The target is the large ribosomal subunit protein uL22c from Streptophytina.

Target sequence: MNQKQEDFSPSVKASLKSLNISFHKTRKVVNQIRGCSYEKALMILEFMPYRACKPITQLISSAASNANHNLGLKKKNLFISEAKVDEGTTIKRFQPRAQGRAYSIHKPTCHITIGMKSKNKIQ

Starting minibinder sequence: DDDDPDGVVRPAPAQPFPEPAYKGGPILRVEPYRRMRGDRATLRETILFPDGSSLTIEQDMTRARLRELLRQ

Folding the sequences together gives this model.
């Protein structure tokens, strides 16, 4: 017999795009928090000495607040269900059409995606 | 309790990335995007920061829940 309720729980996904930080260091941070509860992830991020920790903390805090307010999920029940970093476009442009020499700009960017779900949904 | 009851920092409002001017100036909010398919709905909100970065919060919920949120 089937059931009419949803097999999904509500979820939130937060993305931070074109962040001017190192992809490799950011991936280390993201890998550290993947699968952790929201509260544990916050503690880890406070302790790690990477520049990426502050924006990631803000990202998951915003996602958690949205999940709590809009979806009714308790923050203490949230966990990092998805965490990835994509290397942003490093612009290696040769622009010979402009007057003067075109210079290749190596501005590292990355995109961070964090998904959060509730472990135990309140009834 | 100056920060928050759980001892962690959290945004005061229940908004996307809550504010303070992200390094170097004011933020710009993009129009919210909404999509409904069957019994599911997605609310997506994007904020653009002055340094060219952006924050997107995408929330999956039931259609009924989204309608309630839009009613406020």
């Amino acid at each position: 017999m089937n059931q009419k309720q949803e097999d999904f729980s509500p979820s939130v996904k937060a993305s931070l795009k074109s962040l001017n930080i190192s992809f490799h260091k950011t991936r280390k941070v993201v890998n550290q928090i993947r699968g952790c509860s929201y509260e544990k992830a916050l503690m880890i991020l406070e302790f790690m000495p990477y520049r990426a920790c502050k924006p990631i903390t803000q990202l998951i805090s915003s996602a958690a607040s949205n999940a709590n307010h809009n979806l009714g999920l308790k923050k203490k029940n949230l966990f990092i269900s998805e965490a990835k970093v994509d290397e942003g476009t490093t612009i290696k442009r040769f622009q010979p059409r402009a007057q003067g020499r075109a210079y290749s700009i190596h501005k590292p960017t990355c995109h961070i995606t964090i998904g959060m779900k509730s472990k135990n949904k309140i009834q | 309790d100056d920060d928050d009851p759980d001892g962690v920092v959290r945004p005061a409002p229940a908004q996307p990335f809550p504010e303070p001017a992200y390094k170097g100036g004011p933020i710009l909010r993009v129009e919210p995007y909404r999509r409904m398919r069957g019994d599911r709905a997605t609310l997506r909100e994007t904020i653009l920061f002055p340094d060219g970065s952006s924050l997107t919060i995408e929330q999956d919920m039931t259609r009924a829940r989204l309608r309630e949120l839009l009613r406020q």

All structures and all gains or losses in binding described here are computed predictions, and none has been checked by experiment.

## Variant 1: S53T

S53T leaves predicted binding about the same. Binder Ser53, on the fourth strand, only grazes target Lys17, Ser18 and Leu19. Threonine keeps the hydroxyl and adds a methyl group, and in a shifted pose it rests against target Leu16. That contact brings no clear benefit, so the starting design remains the template, the design on which the next change is made.

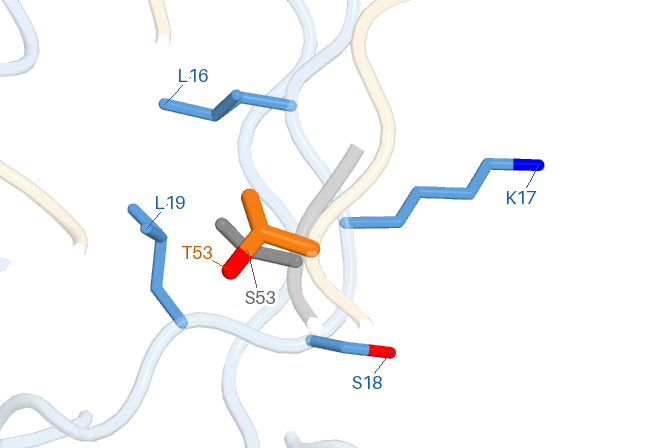
S53T beside target Leu16, Lys17, Ser18 and Leu19, with the old side chain in gray, the new one in orange and target residues in blue. Each close-up shows one of several predicted models, with close polar atoms joined by dashes; the text goes by what most predictions agree on, which may be fewer bonds.

## Variant 2: L69D

L69D is expected to reduce affinity sharply. Leu69, on the binder's helix, lies against target Asn70, whereas the aspartate variant cannot be placed reliably on the target. A shorter, charged side chain probably gives up that packing and is costly to shield from water. Leucine stays.

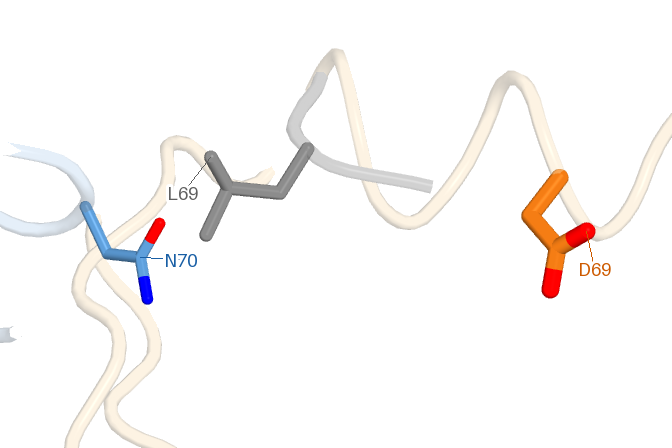
L69D laid onto the template's pose, next to target Asn70.

## Variant 3: S53Y

With S53Y, predicted binding is much weaker. The binder's serine sits lightly beside target residues 17 to 19, and tyrosine leaves no dependable model of the complex. Since threonine is tolerated, the likely problem is the bulk of an aromatic ring. The template keeps Ser53.

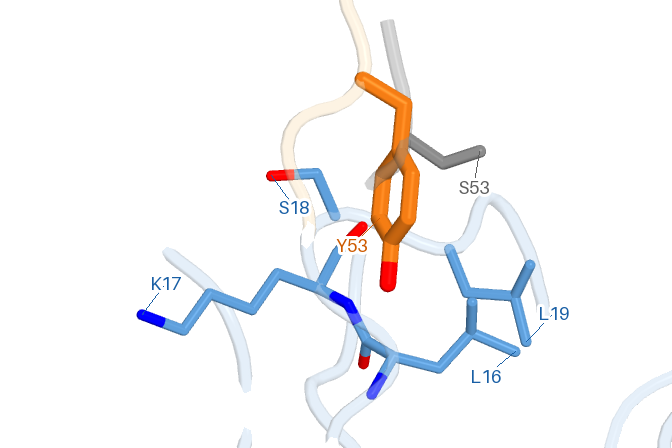
S53Y overlaid on the template's pose, with target Leu16, Lys17, Ser18 and Leu19.

## Variant 4: R40Y/I57Y/E58L

R40Y/I57Y/E58L is predicted to destabilize the complex severely and is dropped. In the template, binder Arg40 leans on target Phe8, binder Ile57 meets Ser62 and Asn66 on a target helix, and binder Glu58 pairs its backbone with target Lys13. The variant has no convincing pose. Tyrosine may crowd the helix at position 57, but the three effects cannot be separated.

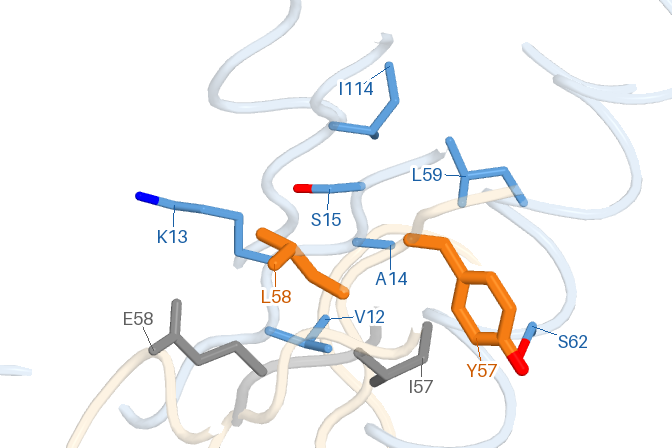
I57Y and E58L on the template's pose, near target residues including Lys13, Ala14, Leu59 and Ser62.

## Variant 5: D60F

D60F is expected to enhance affinity. Binder position 60, on the fourth strand, makes a backbone hydrogen bond to target Ser11 both before and after the change, while binder Gln59 loses its packing against target Val12. These contacts do not explain the gain. One possibility is that phenylalanine, which suits a β-strand better than aspartate does, steadies the segment that pairs with the target. This variant becomes the template.

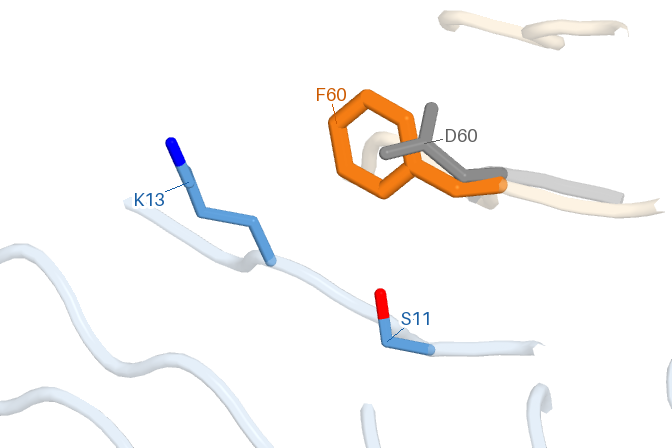
D60F with target Ser11 and Lys13.

## Variant 6: A21V/R40P/T46A

Predicted binding is far weaker for A21V/R40P/T46A. Of these binder residues, only Arg40 has a steady target contact, with Phe8, and the variant's placement is uncertain. Proline lacks a backbone NH and tends to disrupt strands, so it may distort the binder's third strand, although the other changes could contribute. None is kept.

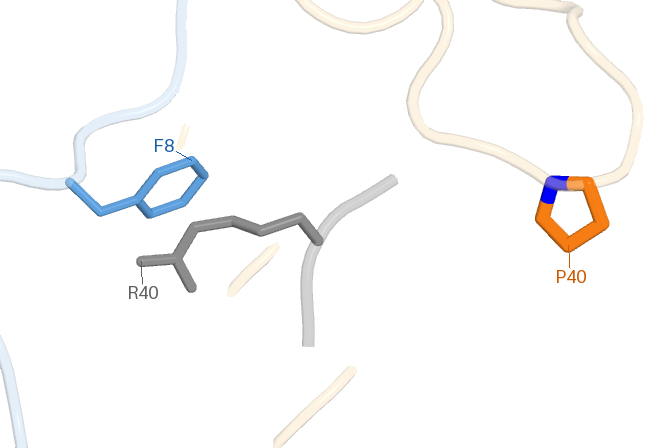
R40P superimposed on the template's pose, beside target Phe8.

## Variant 7: Q59N

Q59N is predicted to destabilize the complex greatly. Binder Gln59 reaches from the fourth strand to target Asn66 and Asn70, packing against both and hydrogen bonding to both. Asparagine offers the same amide on a side chain one methylene shorter, yet no reliable pose results. This suggests that reach matters as much as the functional group, and glutamine is retained.

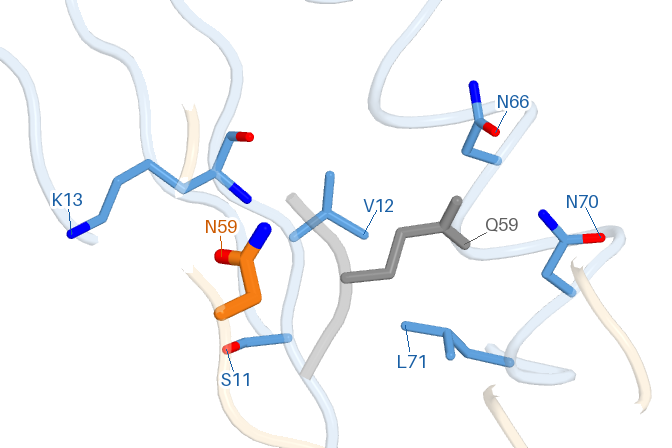
Q59N on the template's pose, with target residues including Val12, Asn66, Asn70 and Leu71.

## Variant 8: S54D

S54D is expected to reduce affinity by a wide margin. Binder Ser54 shares a backbone hydrogen bond with target Lys17, and with aspartate the binding mode is unresolved. An acid near a lysine may look attractive, but the existing bond depends on backbone geometry. Aspartate is a poor strand former and may loosen this end of the pairing. Serine stays.

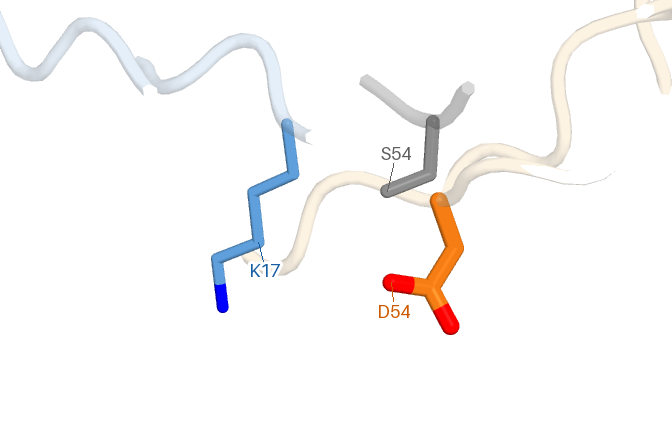
S54D laid onto the template's pose, beside target Lys17.

## Variant 9: P13T/S53H/E58G

P13T/S53H/E58G makes predicted binding much weaker and is set aside. In the template, binder Pro13 brushes target Asn70, binder Ser53 rests on target Ser18, and binder Glu58 pairs with target Lys13. No trustworthy pose remains. Glycine could make the pairing strand too flexible, and histidine could crowd position 53 as tyrosine seems to, but neither is tested alone.

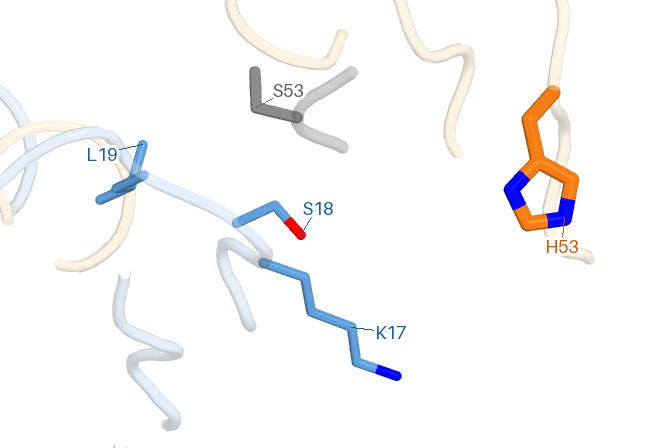
S53H on the template's pose, with target Lys17, Ser18 and Leu19.

## Variant 10: P13V/S53T/T56S

Expected affinity is essentially unchanged by P13V/S53T/T56S. Binder position 13 loses its faint contact with target Asn70, and position 53 trades packing on target Ser18 for glancing contacts with target residues 16 to 19. Binder Ile57 gains packing against target Ser62. Serine at binder position 56 preserves the backbone hydrogen bond to target Ser15, so threonine's methyl group appears unnecessary for that bond. The template stays as it is.

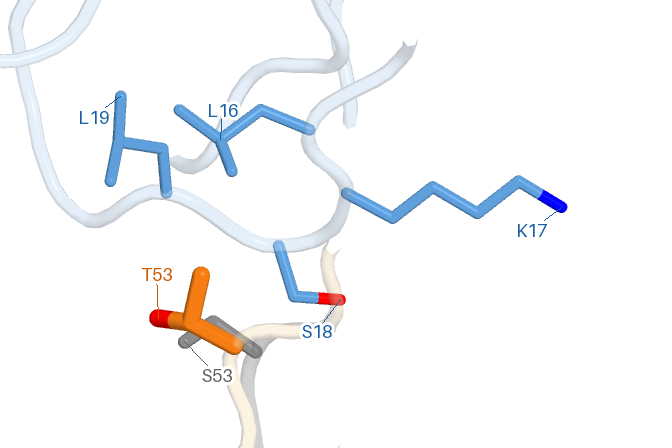
S53T with target Leu16, Lys17, Ser18 and Leu19.

## Variant 11: A14Q/E58D/M61R

A14Q/E58D/M61R is predicted to destabilize the complex strongly and is not adopted. Binder Ala14 touches target His69, binder Glu58 pairs with target Lys13, and binder Met61 lies against target Leu71. The variant cannot be positioned with confidence. Arginine would bring a charge to a nonpolar contact, and aspartate may weaken the strand, though any of the three changes could be responsible.

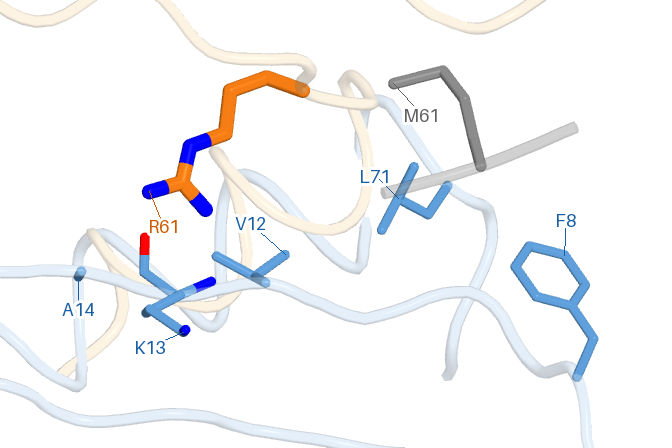
M61R overlaid on the template's pose, near target residues including Phe8, Val12 and Leu71.

## Variant 12: F17H

F17H has little effect on predicted binding. Phe17, in a binder loop, contacts target Leu16 and Gln58, and its backbone hydrogen bonds to target Ser62. Histidine makes no lasting target contact, but the pose shifts and binder Ile57 gains packing against target Ser62. The rearrangement may offset the loss, which suggests that the phenyl ring is not an essential anchor. The template retains Phe17.

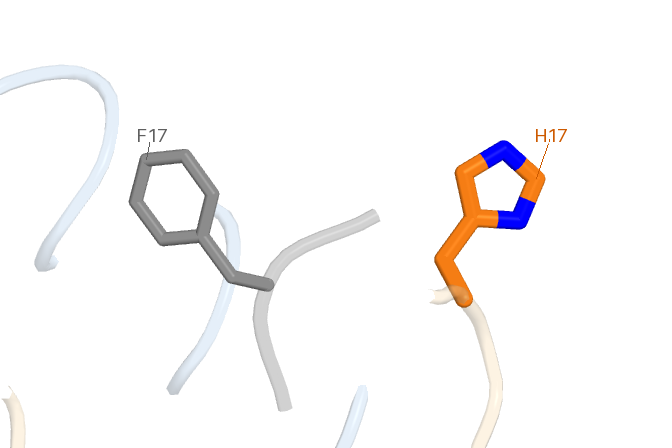
F17H, with the old binder laid onto the new pose and no target residue near enough to draw.

## Variant 13: Q15R/P16L/M36F

Q15R/P16L/M36F is predicted to stabilize the complex. Beforehand, the backbones of binder Gln15 and Pro16 both hydrogen bond to target Ser62. Afterward the pose shifts: binder Arg15 only skims target His69, and the backbone of binder Leu16 bonds to target Asn70. Binder position 36 has no steady target contact as either residue.

The unchanged binder Pro18 now settles against target Ser65, Asn66 and His69. A better seating of the loop along the target helix plausibly explains the gain, although no single change can take the credit. All three join D60F in the template.

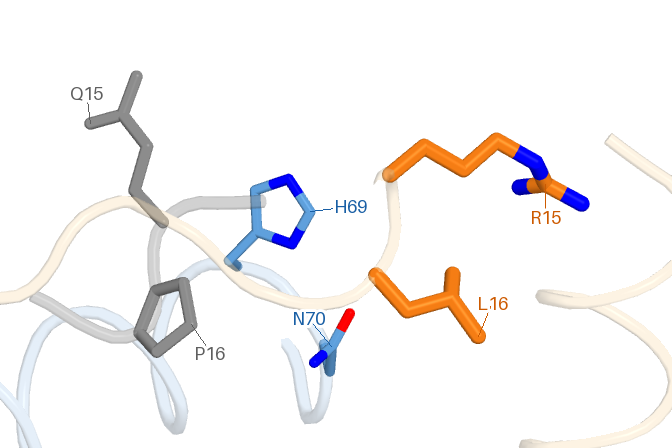
P16L and Q15R near target His69 and Asn70, with the old binder laid onto the new pose.

## Variant 14: I57F

I57F is expected to reduce affinity greatly. Binder Ile57 fits against target Ser62 and Asn66, and phenylalanine yields no well-defined complex. Both side chains are hydrophobic, so shape is the likelier issue: a broad, rigid ring may not fit between the binder strand and the target helix. Isoleucine is kept.

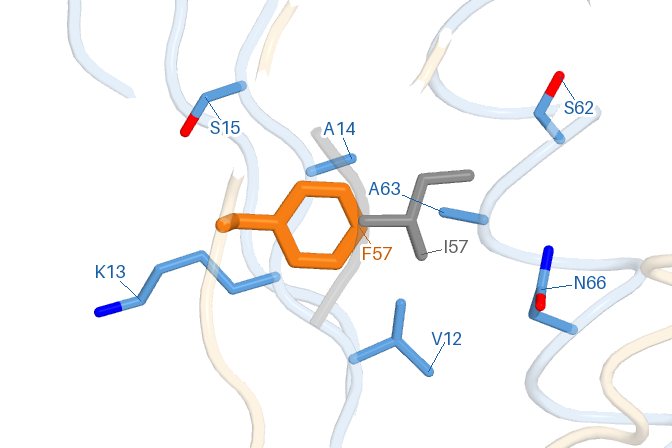
I57F on the template's pose, among target residues including Ala14, Ser62, Ala63 and Asn66.

## Variant 15: P18N

Predicted binding is far weaker with P18N. The binder's Pro18 sits against target Ser65, Asn66 and His69, while the asparagine variant has no dependable pose. Proline supplies a compact nonpolar ring and restrains the backbone, and a flexible polar residue probably loses both advantages. The change is discarded.

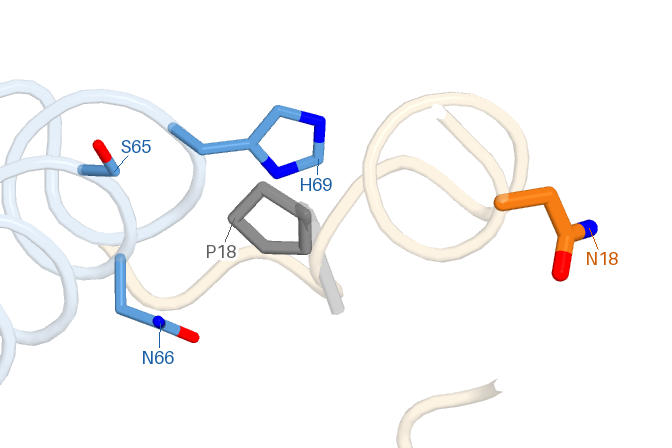
P18N laid onto the template's pose, with target Ser65, Asn66 and His69.

## Variant 16: I57M

I57M is predicted to destabilize the complex severely. The contact of binder Ile57 with target Ser62 and Asn66 gives way to an uncertain placement, even though methionine is nonpolar and similar in volume. Together with I57F and the variant containing I57Y, this points to a preference for a compact, β-branched side chain. Ile57 remains.

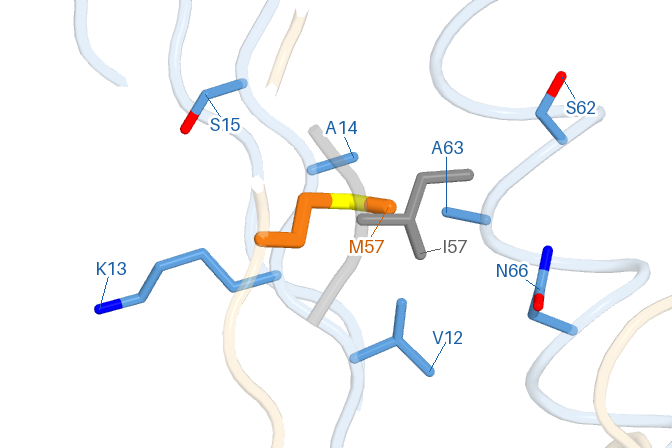
I57M superimposed on the template's pose, near target residues including Ala14, Ser62, Ala63 and Asn66.

## Variant 17: P18D

P18D is expected to reduce affinity steeply. Aspartate puts a charge where the binder's proline meets target Ser65, Asn66 and His69, and no reliable pose emerges. Because neutral asparagine also fares badly, loss of the proline ring is a simpler explanation than charge alone. The template keeps Pro18.

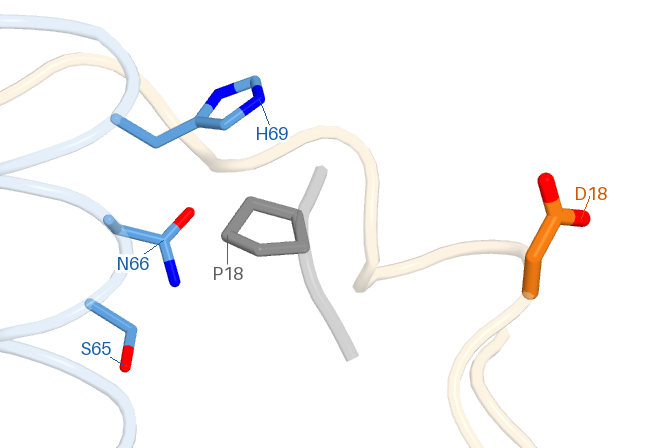
P18D on the template's pose, beside target Ser65, Asn66 and His69.

## Variant 18: R40F/G52L/E58Q

For R40F/G52L/E58Q, predicted binding is much weaker. Binder Arg40 rests on target Phe8, binder Gly52 just reaches target Ser18, and binder Glu58 pairs with target Lys13. The variant's pose is unresolved, so nothing shows the two phenyl rings stacking. Removing the charges near target Glu6 and Lys13 could matter, as could adding bulk in place of glycine. The causes cannot be told apart, and all three changes are dropped.

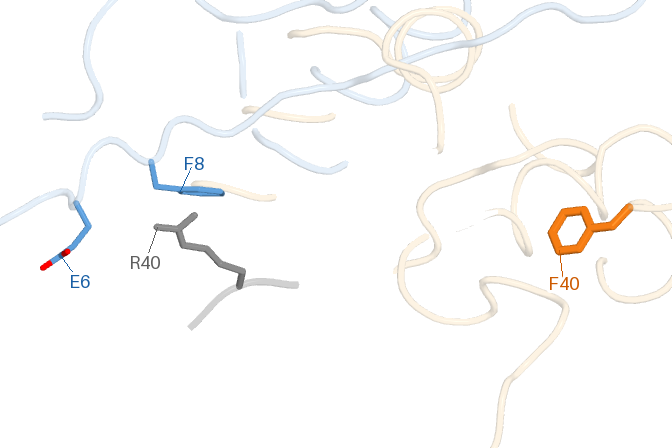
R40F overlaid on the template's pose, with target Glu6 and Phe8.

## Variant 19: A21N/L55I/E58Y

A21N/L55I/E58Y is predicted to destabilize the complex strongly. Binder Ala21 sits against target Ser61 and hydrogen bonds through its backbone to target Ser62, whereas asparagine merely grazes target Gln58. The binder strand gains contacts: Ile55 packs against target Leu59, which leucine touches only lightly, and Tyr58 adds packing on target Lys13 while keeping the backbone bond.

However, the pose shifts. Binder Leu16 loses its bond to target Asn70, and binder Pro18 leaves target Asn66 and His69. The losses along the loop seem to outweigh the gains on the strand, though no one change is isolated. The variant is not kept.

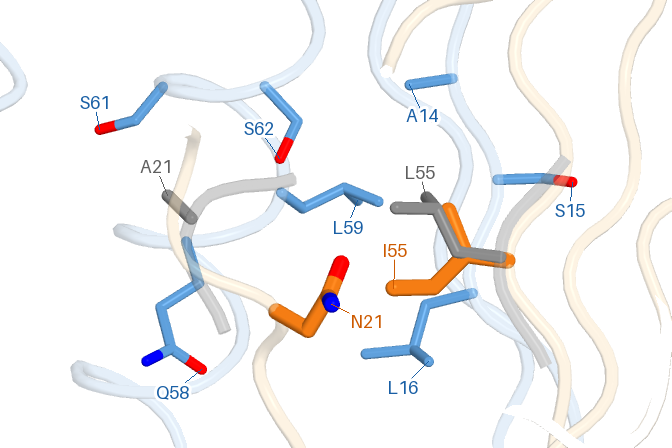
L55I and A21N with target residues including Leu16, Gln58, Leu59, Ser61 and Ser62.

## What the predictions favor

The best design is variant 13, which carries Q15R/P16L/M36F/D60F, and its predicted binding is far stronger than that of the start.

Final sequence: DDDDPDGVVRPAPARLFPEPAYKGGPILRVEPYRRFRGDRATLRETILFPDGSSLTIEQFMTRARLRELLRQ

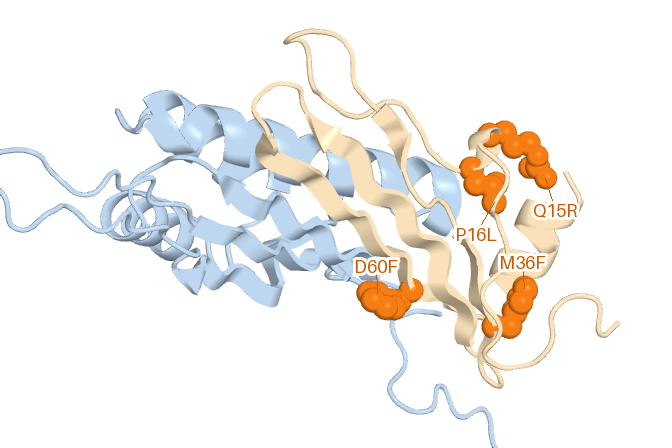
The whole final complex, with the target in pale blue, the binder in pale orange and side chains that differ from the start as orange spheres.

The predictions favor a binder that pairs with the target's strand while covering the neighboring helix. Binder Ser54, Thr56, Glu58 and Phe60 form backbone hydrogen bonds with target Lys17, Ser15, Lys13 and Ser11, respectively. Side chains compatible with a strand appear to suit this stretch, and aspartate is disfavored at both 54 and 60. Nearby, binder position 53 accepts a small serine or threonine but not tyrosine.

Against the target helix, the models favor a compact, branched isoleucine at binder position 57 and the full reach of glutamine at 59. Nonpolar Met61 and Leu69 of the binder cover target Leu71 and Asn70, and binder Arg65 bonds to the backbone of that asparagine. In the binder loop, proline is preferred at 18, flanked by backbone hydrogen bonds from Leu16 and Ala21.

The clearest changes to avoid on this face are phenylalanine or methionine at 57, a shorter amide at 59, aspartate at 69, and asparagine or aspartate at 18. Keeping binder Arg40, which joins binder Thr62 against target Phe8, also looks prudent, as does keeping binder Ala21, Glu58 and Met61, although these four are only ever changed in combination with other positions.